# Side-chain changes in a minibinder against a Paenibacillus carrier protein

The target was a carrier domain-containing protein from Paenibacillus.

Target sequence: MQQKVIEIIAEIKEDPGLLQTLNGASDLTLDAALDSLQIINFILRIEDEFDIEVDFDTFDLEHLKSVDRFAAYVAGLAVR

Starting minibinder sequence: SNPLMDTAREILDTLGRRVRRRTSDPERLEQFRAVAEEMVALVADAVERGEPVPIDELWSIFARLQRIIKQ

Folding the sequences together gives this model.
Amino acid sequence: MQQKVIEIIAEIKEDPGLLQTLNGASDLTLDAALDSLQIINFILRIEDEFDIEVDFDTFDLEHLKSVDRFAAYVAGLAVR
Amino acid sequence: SNPLMDTAREILDTLGRRVRRRTSDPERLEQFRAVAEEMVALVADAVERGEPVPIDELWSIFARLQRIIKQ
Repeated sequence: MQQKVIEIIAEIKEDPGLLQTLNGASDLTLDAALDSLQIINFILRIEDEFDIEVDFDTFDLEHLKSVDRFAAYVAGLAVR
Repeated sequence: SNPLMDTAREILDTLGRRVRRRTSDPERLEQFRAVAEEMVALVADAVERGEPVPIDELWSIFARLQRIIKQ
């Protein structure tokens, strides 16, 4: 899950170098530099990849503080 | 072609495919179109002013689009 999340970020940023520099601790906004539109596009890509629904009325931006935190959030949705 | 407008179009294309897979009701499709125009206007205004797209307003519009899709 961590690796696929990083791959999607690198695709959105069009920067394959991120595959080598991002890791589980990386902040998606500060380290990967996703802007507000890219965050939305990223979440849409994640929903399709993992066949989940993110609840945008309750989404907590703290989920973006690291790749591992975001992956844990997604894993919780996939169990439901 | 502005990168912000291009990204917004990509988002709206994705959501547009989702709403059309869920419904052919013209009233619900019109509701979607009207709110999608709000997103276009928000991004276009940010581009015109040379400012970042305001995340709170953007997220609110996006949440409204998702609610229309899920009705």

All structures and changes in binding described here were predicted by a computational model, not measured.

## E10K and L58S

In the starting binder, E10 hydrogen-bonded to the target's N41, and L58 rested against the target's S36, L37 and I40. Changing them to lysine and serine was predicted to be harmless but no help, so the starting design remained the current lead. K10 only grazed target E14, S58 kept faint contact with leucine's partners, and binder K70 gained a salt bridge to target E53. Neither original side chain appeared essential.

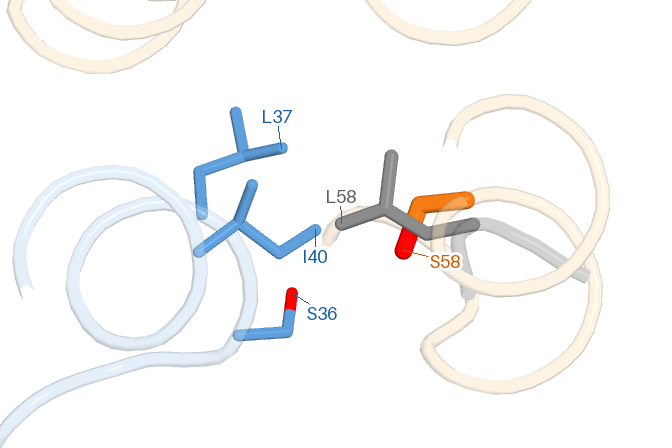
L58S beside target S36, L37 and I40, with the old side chain gray, the new one orange and target residues blue. In every panel, a dashed line is a polar contact in that particular model; a bond that most other predictions lack is treated as absent in the text.

## I55L and Q66M

On the binder's third helix, I55 touched target S36 and Q66 lay against target F56. The variant carrying I55L and Q66M scored above the starting design and became the current lead. L55 reached target L61 as well as S36, and M66 stayed on F56, although binder I11 and T14 lost contact with target L44. The added hydrophobic contact at position 55 may explain the gain, but neither change was tested alone.

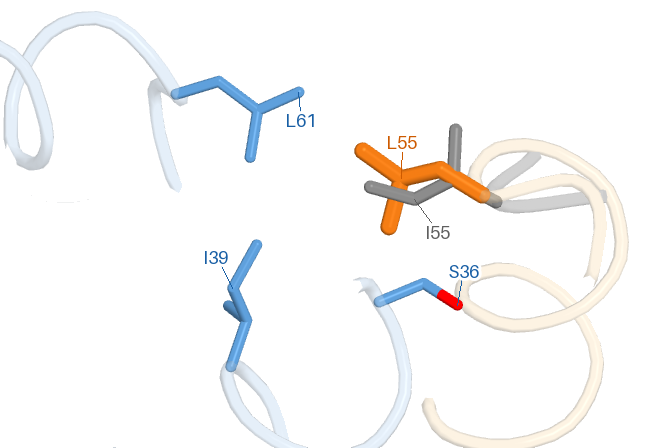
I55L with target S36, I39 and L61.

## T7F and A8Y

In the binder's first helix, T7 sat against target L37, which A8 only brushed. With aromatic residues at both positions, the modelled interface deteriorated sharply. Both rings contacted L37 and F7 also reached target N41, but binder V43 lost its hold on L37. The added bulk probably disturbed the existing fit.

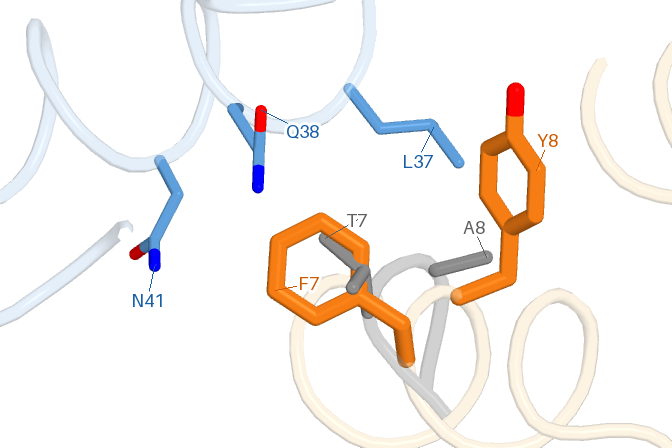
T7F and A8Y with target L37, Q38 and N41.

## A8I and K70M

Binder A8 lay at the fringe of target L37, while K70, in the third helix, hydrogen-bonded to the backbone of target V54. The variant with isoleucine and methionine at these positions was expected to be a weaker binder and was dropped. I8 still hardly reached L37, and M70 leaned on target E53 without the hydrogen bond. Placing a nonpolar side chain among polar partners was a plausible cost.

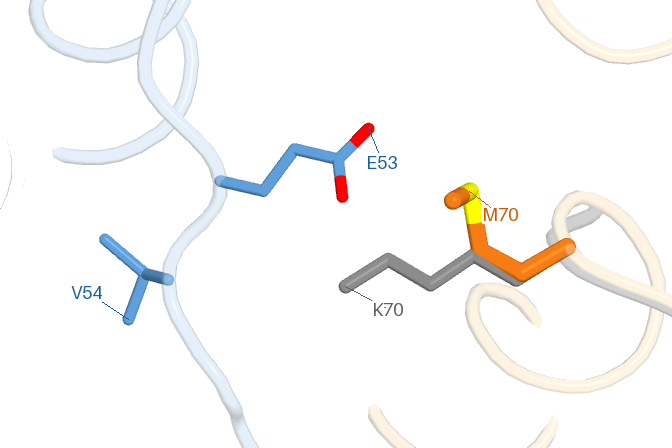
K70M with target E53 and V54.

## M39L

M39, in the binder's second helix, had no consistent contact with the target. Leucine there scored about level with the current lead and was not kept. L39 also stayed out of the interface, which likely explains the tolerance, although binder K70 lost its hydrogen bond to target V54.

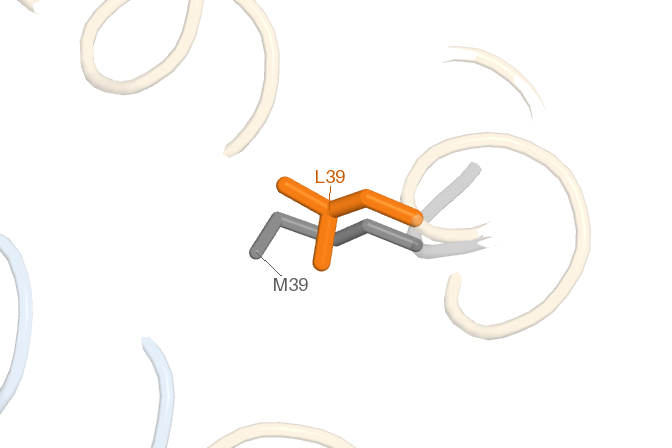
M39L, with no target residue near enough to be drawn.

## R18H and R67K

Binder R18, in the first helix, formed salt bridges with target E47 and D48 and a hydrogen bond to the backbone of target L44. Binder R67 paired with target D57. Together, R18H and R67K were predicted to be harmful. Neither replacement held a lasting contact, perhaps because histidine is short and mostly uncharged, while lysine lacks arginine's reach and broad hydrogen-bonding head.

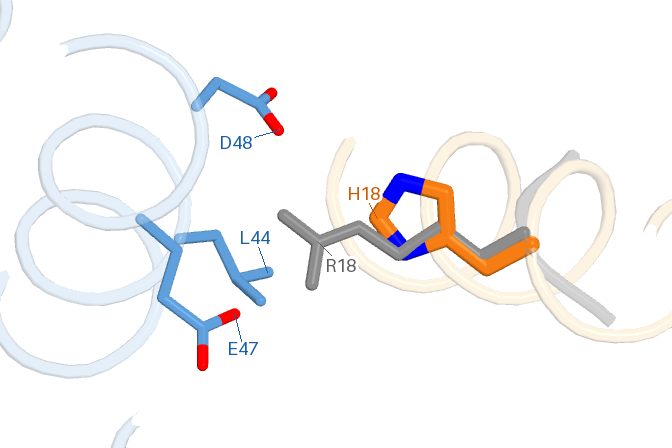
R18H with target L44, E47 and D48.

## M66Q and K70R

Binder M66 touched target F56, and K70 bonded to the backbone of target V54. With glutamine restored at 66 and arginine placed at 70, the modelled interface improved, and this variant became the current lead. R70 kept the backbone bond, formed salt bridges with target E47 and E53, and lay against E53 and F56. Q66 touched F56 and hydrogen-bonded to E47, while binder I11 and T14 regained target L44. The pair seemed well matched to this acidic patch, though their separate shares are unknown.

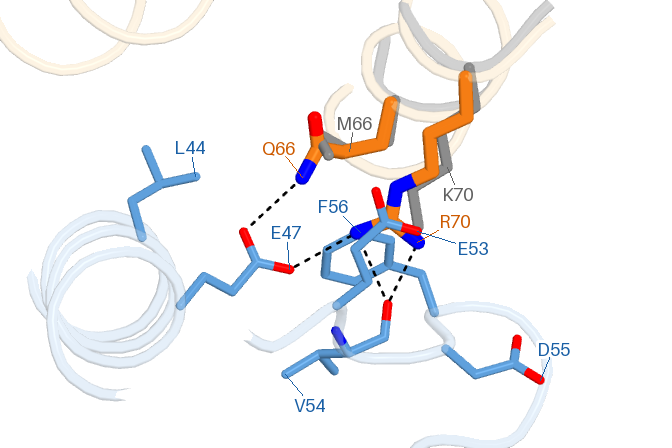
K70R and M66Q with target L44, E47, E53, V54, D55 and F56.

## L4F and R70P

Binder L4, early in the first helix, touched target L37, while R70 engaged target E47, E53, V54 and F56. The variant with L4F and R70P scored far below the current lead. F4 still met L37, but P70 held none of arginine's contacts, and binder R22 lost its salt bridge to E53. Proline has no charge and tends to disrupt helices, making it the likelier cause.

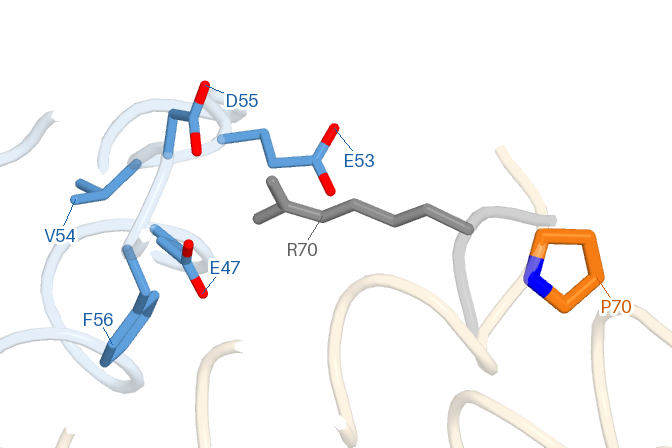
R70P with target E47, E53, V54, D55 and F56.

## L58A and F62Y

In the binder's third helix, L58 contacted target S36, L37 and I40, and F62 contacted target I40, L44 and F56. Alanine at 58 with tyrosine at 62 was predicted to be harmless, and the current lead stood. A58 only skimmed I40, whereas Y62 kept phenylalanine's partners and added target I43. Binder V53 and L55 gained contacts with S36, and R67 lost target D57, so gains and losses may have balanced.

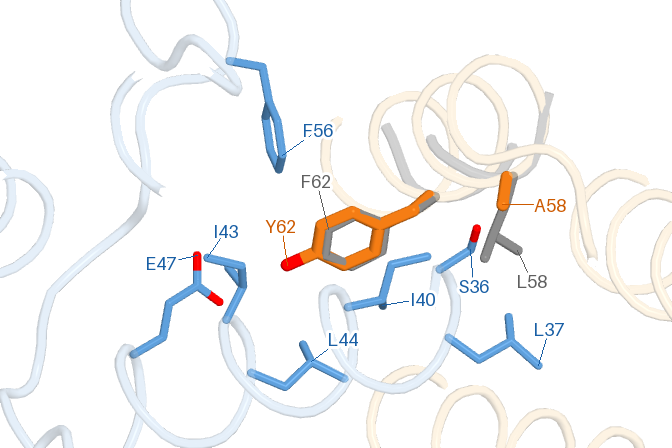
F62Y and L58A with target S36, L37, I40, I43, L44 and F56.

## L58A

Here L58A stood alone, trimming the side chain that met target S36, L37 and I40. The variant scored about the same as the current lead and was not carried forward. A58 made only glancing contact with L37 and I40, and the backbone of binder L55 gained a hydrogen bond to S36. Despite its place in the interface, leucine apparently contributed little that could not be replaced.

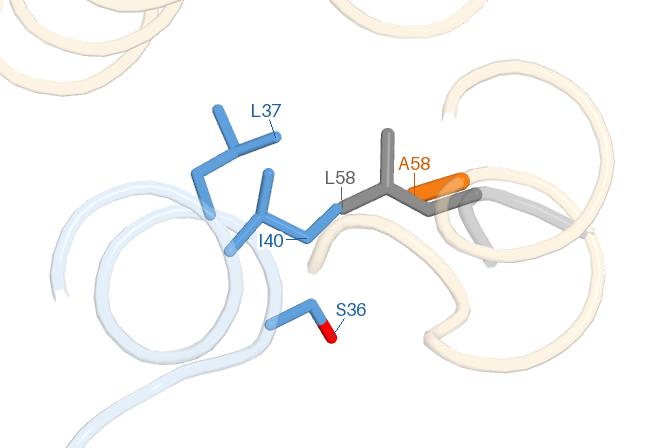
L58A with target S36, L37 and I40.

## R18A and M39F

Binder R18 held target E47, D48 and the L44 backbone, while M39 had no regular partner. Combining R18A with M39F was expected to give a much weaker binder. F39 reached target L37, but A18 made no stable contact, and binder T14 came away from L44. Losing arginine's polar network probably mattered most, although crowding by the new ring cannot be excluded.

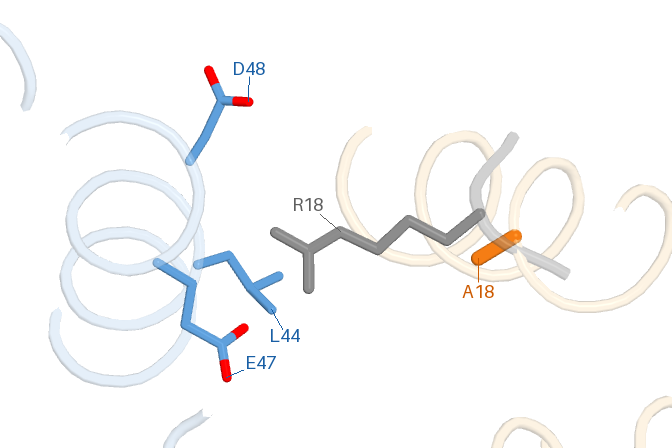
R18A with target L44, E47 and D48.

## L58Y

Binder L58, lying against target S36, L37 and I40, was next changed to tyrosine. This was predicted to be very harmful. Y58 kept those neighbours and even hydrogen-bonded to the side chain and backbone of S36. However, binder L4 lost target L37, I11 lost target L44, and V53 lost its backbone bond to S36. Since small residues were tolerated here, the ring was probably too large, shifting the surrounding interface.

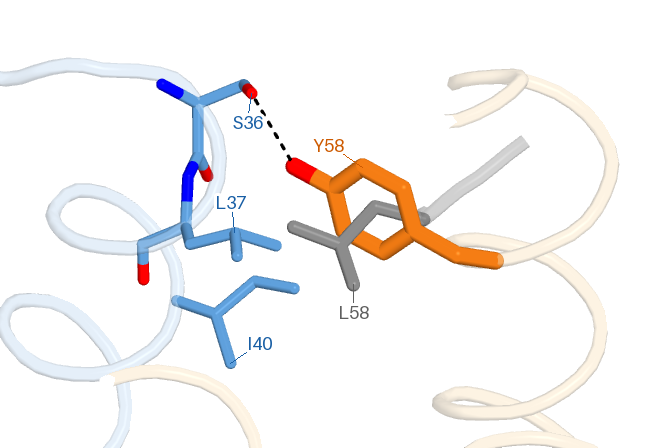
L58Y with target S36, L37 and I40.

## F62V

Binder F62 covered target I40, L44 and F56. With valine in its place, the variant was expected to be a stronger binder and became the current lead. V62 touched only I40 and F56, but binder W59 reached target L61, E10 settled against target N41, and Q66 bonded to the backbone of target V54. Binder R22 lost target E53, and Q66 and R70 lost their bonds to target E47. A smaller residue may have let its neighbours seat better, though this mixed exchange does not clearly explain the gain.

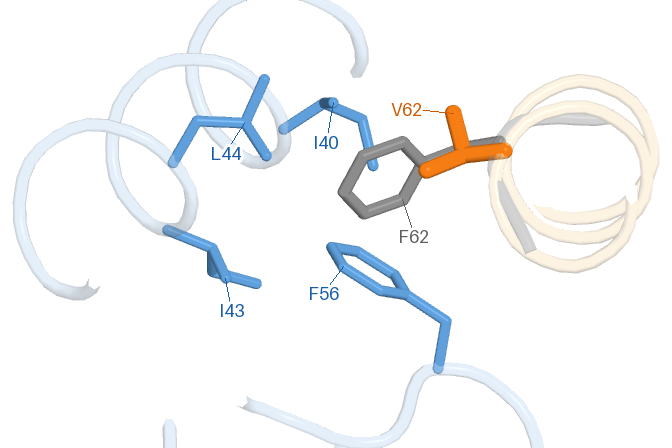
F62V with target I40, I43, L44 and F56.

## T14F and R18I

Binder T14 touched target L44, beside R18 and its bonds to target L44, E47 and D48. With T14F and R18I, the modelled interface deteriorated greatly. F14 remained on L44, but I18 found no steady partner, and new contacts from binder R70 did not compensate. Every variant lacking R18 had fared worse, suggesting a need for its charge and reach, although each also carried another change.

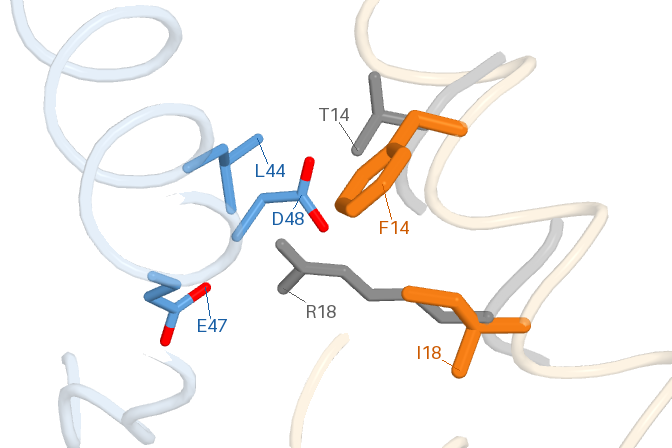
T14F and R18I with target L44, E47 and D48.

## T7M and W59Y

Binder T7 touched target L37. W59, in the third helix, nestled among target I40, I43, F56, F59 and L61 and hydrogen-bonded to the F56 backbone. The variant with T7M and W59Y scored far below the current lead. M7 kept L37, while Y59 lost both I43 and the backbone bond. Tryptophan's broad ring and NH donor likely suit this hydrophobic site, though the larger residue at 7 may also have hurt.

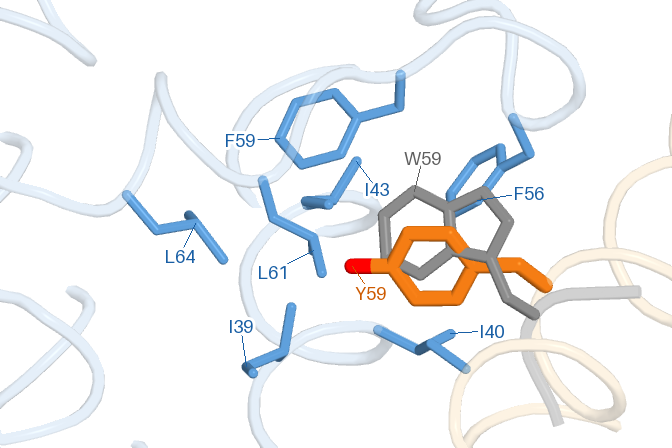
W59Y with target I39, I40, I43, F56, F59, L61 and L64.

## R67E

Binder R67 formed a salt bridge with target D57. Reversing its charge with glutamate was predicted to be harmful. E67 sat close to the similarly negative D57. An earlier variant had lost this bridge at no overall cost, so repulsion may have mattered more than the missing attraction.

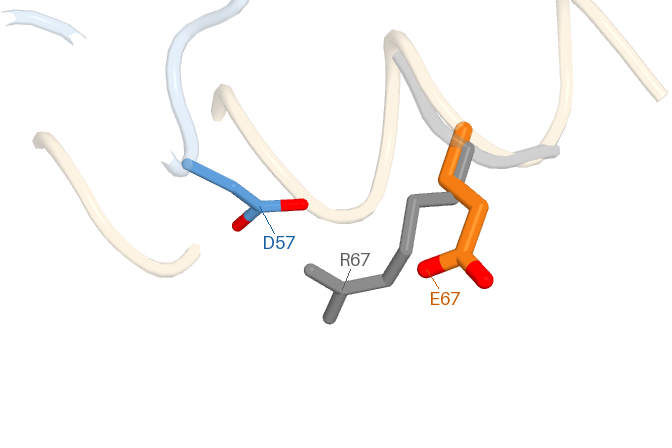
R67E with target D57.

## L55M

Binder L55 contacted target S36 and L61. The methionine variant was expected to be a weaker binder. M55 kept S36 but met target I39 instead of L61, and several polar contacts shifted elsewhere. Together with the earlier variant containing I55L, this suggested that reaching L61 was useful.

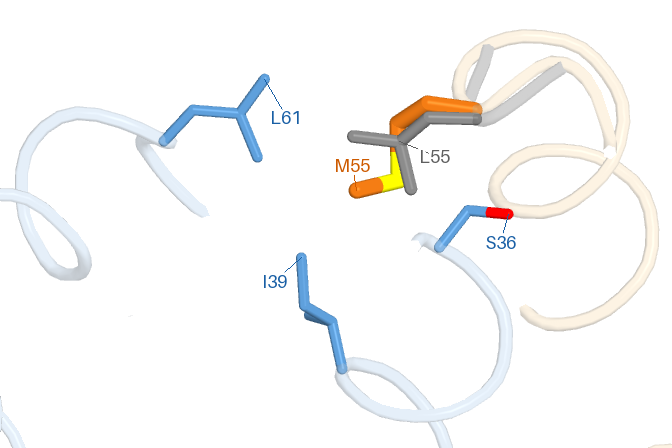
L55M with target S36, I39 and L61.

## E10A

In the current lead, binder E10 lay against target N41, hydrogen-bonded to it, and formed a salt bridge with target R45. Alanine was predicted to be harmless, but offered no gain and was not kept. A10 retained none of these contacts. Such polar pairings may add little when water can satisfy the same groups.

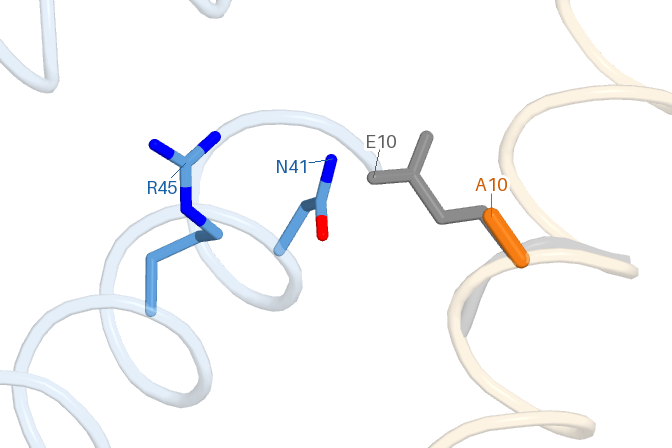
E10A with target N41 and R45.

## V53S and A63Y

V53, in a binder loop, touched target L37 and bonded through its backbone to target S36. Binder A63, in the third helix, sat against target F56. With V53S and A63Y, the modelled interface deteriorated severely. S53 kept the backbone bond but lost L37, while Y63 contacted target F56 and D57. Binder L58 lost target I40, and W59 lost target L61. The tyrosine may have wedged the helix away, though the loss of valine could also have contributed.

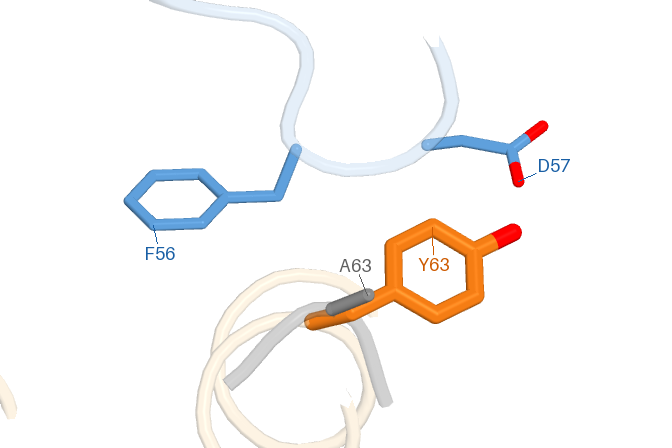
A63Y with target F56 and D57.

## The design with I55L, F62V and K70R

The best design carried I55L, F62V and K70R, and was expected to be a much stronger binder than the starting one, with a confidently predicted interface.

Final sequence: SNPLMDTAREILDTLGRRVRRRTSDPERLEQFRAVAEEMVALVADAVERGEPVPLDELWSIVARLQRIIRQ

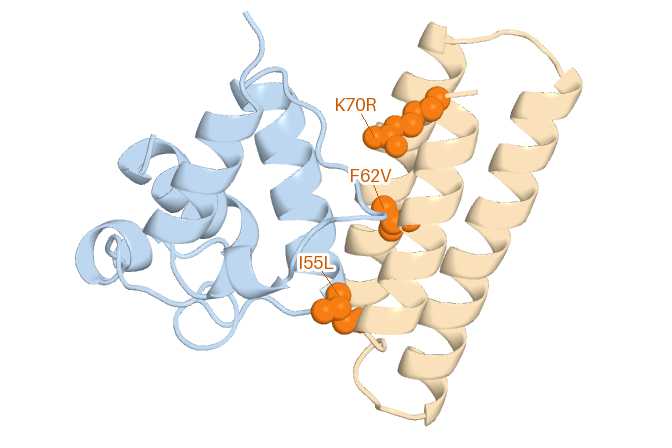
The final complex, with the target pale blue, the binder pale orange and side chains that differ from the start as orange spheres.

## What this target wants from a binder

The predictions favored a closely fitted hydrophobic centre. Binder L4, T7, I11, T14, L15, V43 and V53 covered the target surface running from L37 to L44, while W59 occupied the site around target I40, I43 and F56. The preferred residues were leucine at binder position 55, reaching target L61, valine at 62 and, on the evidence of a paired change, tryptophan at 59.

Around that centre, the predictions favored long, positive side chains facing the target's acids: binder R18 toward E47 and D48, R67 toward D57, and R70 toward E53 and D55. Binder Q66 added hydrogen bonds to the nearby target backbone. Positions 10 and 58 of the binder tolerated alanine, and 39 tolerated leucine.

Single changes argued against tyrosine at binder position 58, methionine at 55 and a negative charge at 67. Paired changes argued, less directly, against replacing R18, putting proline or methionine at 70, and adding bulk at 7, 8 or 63. Extra contacts from a larger side chain were a poor guide to predicted binding, since they often came with losses elsewhere.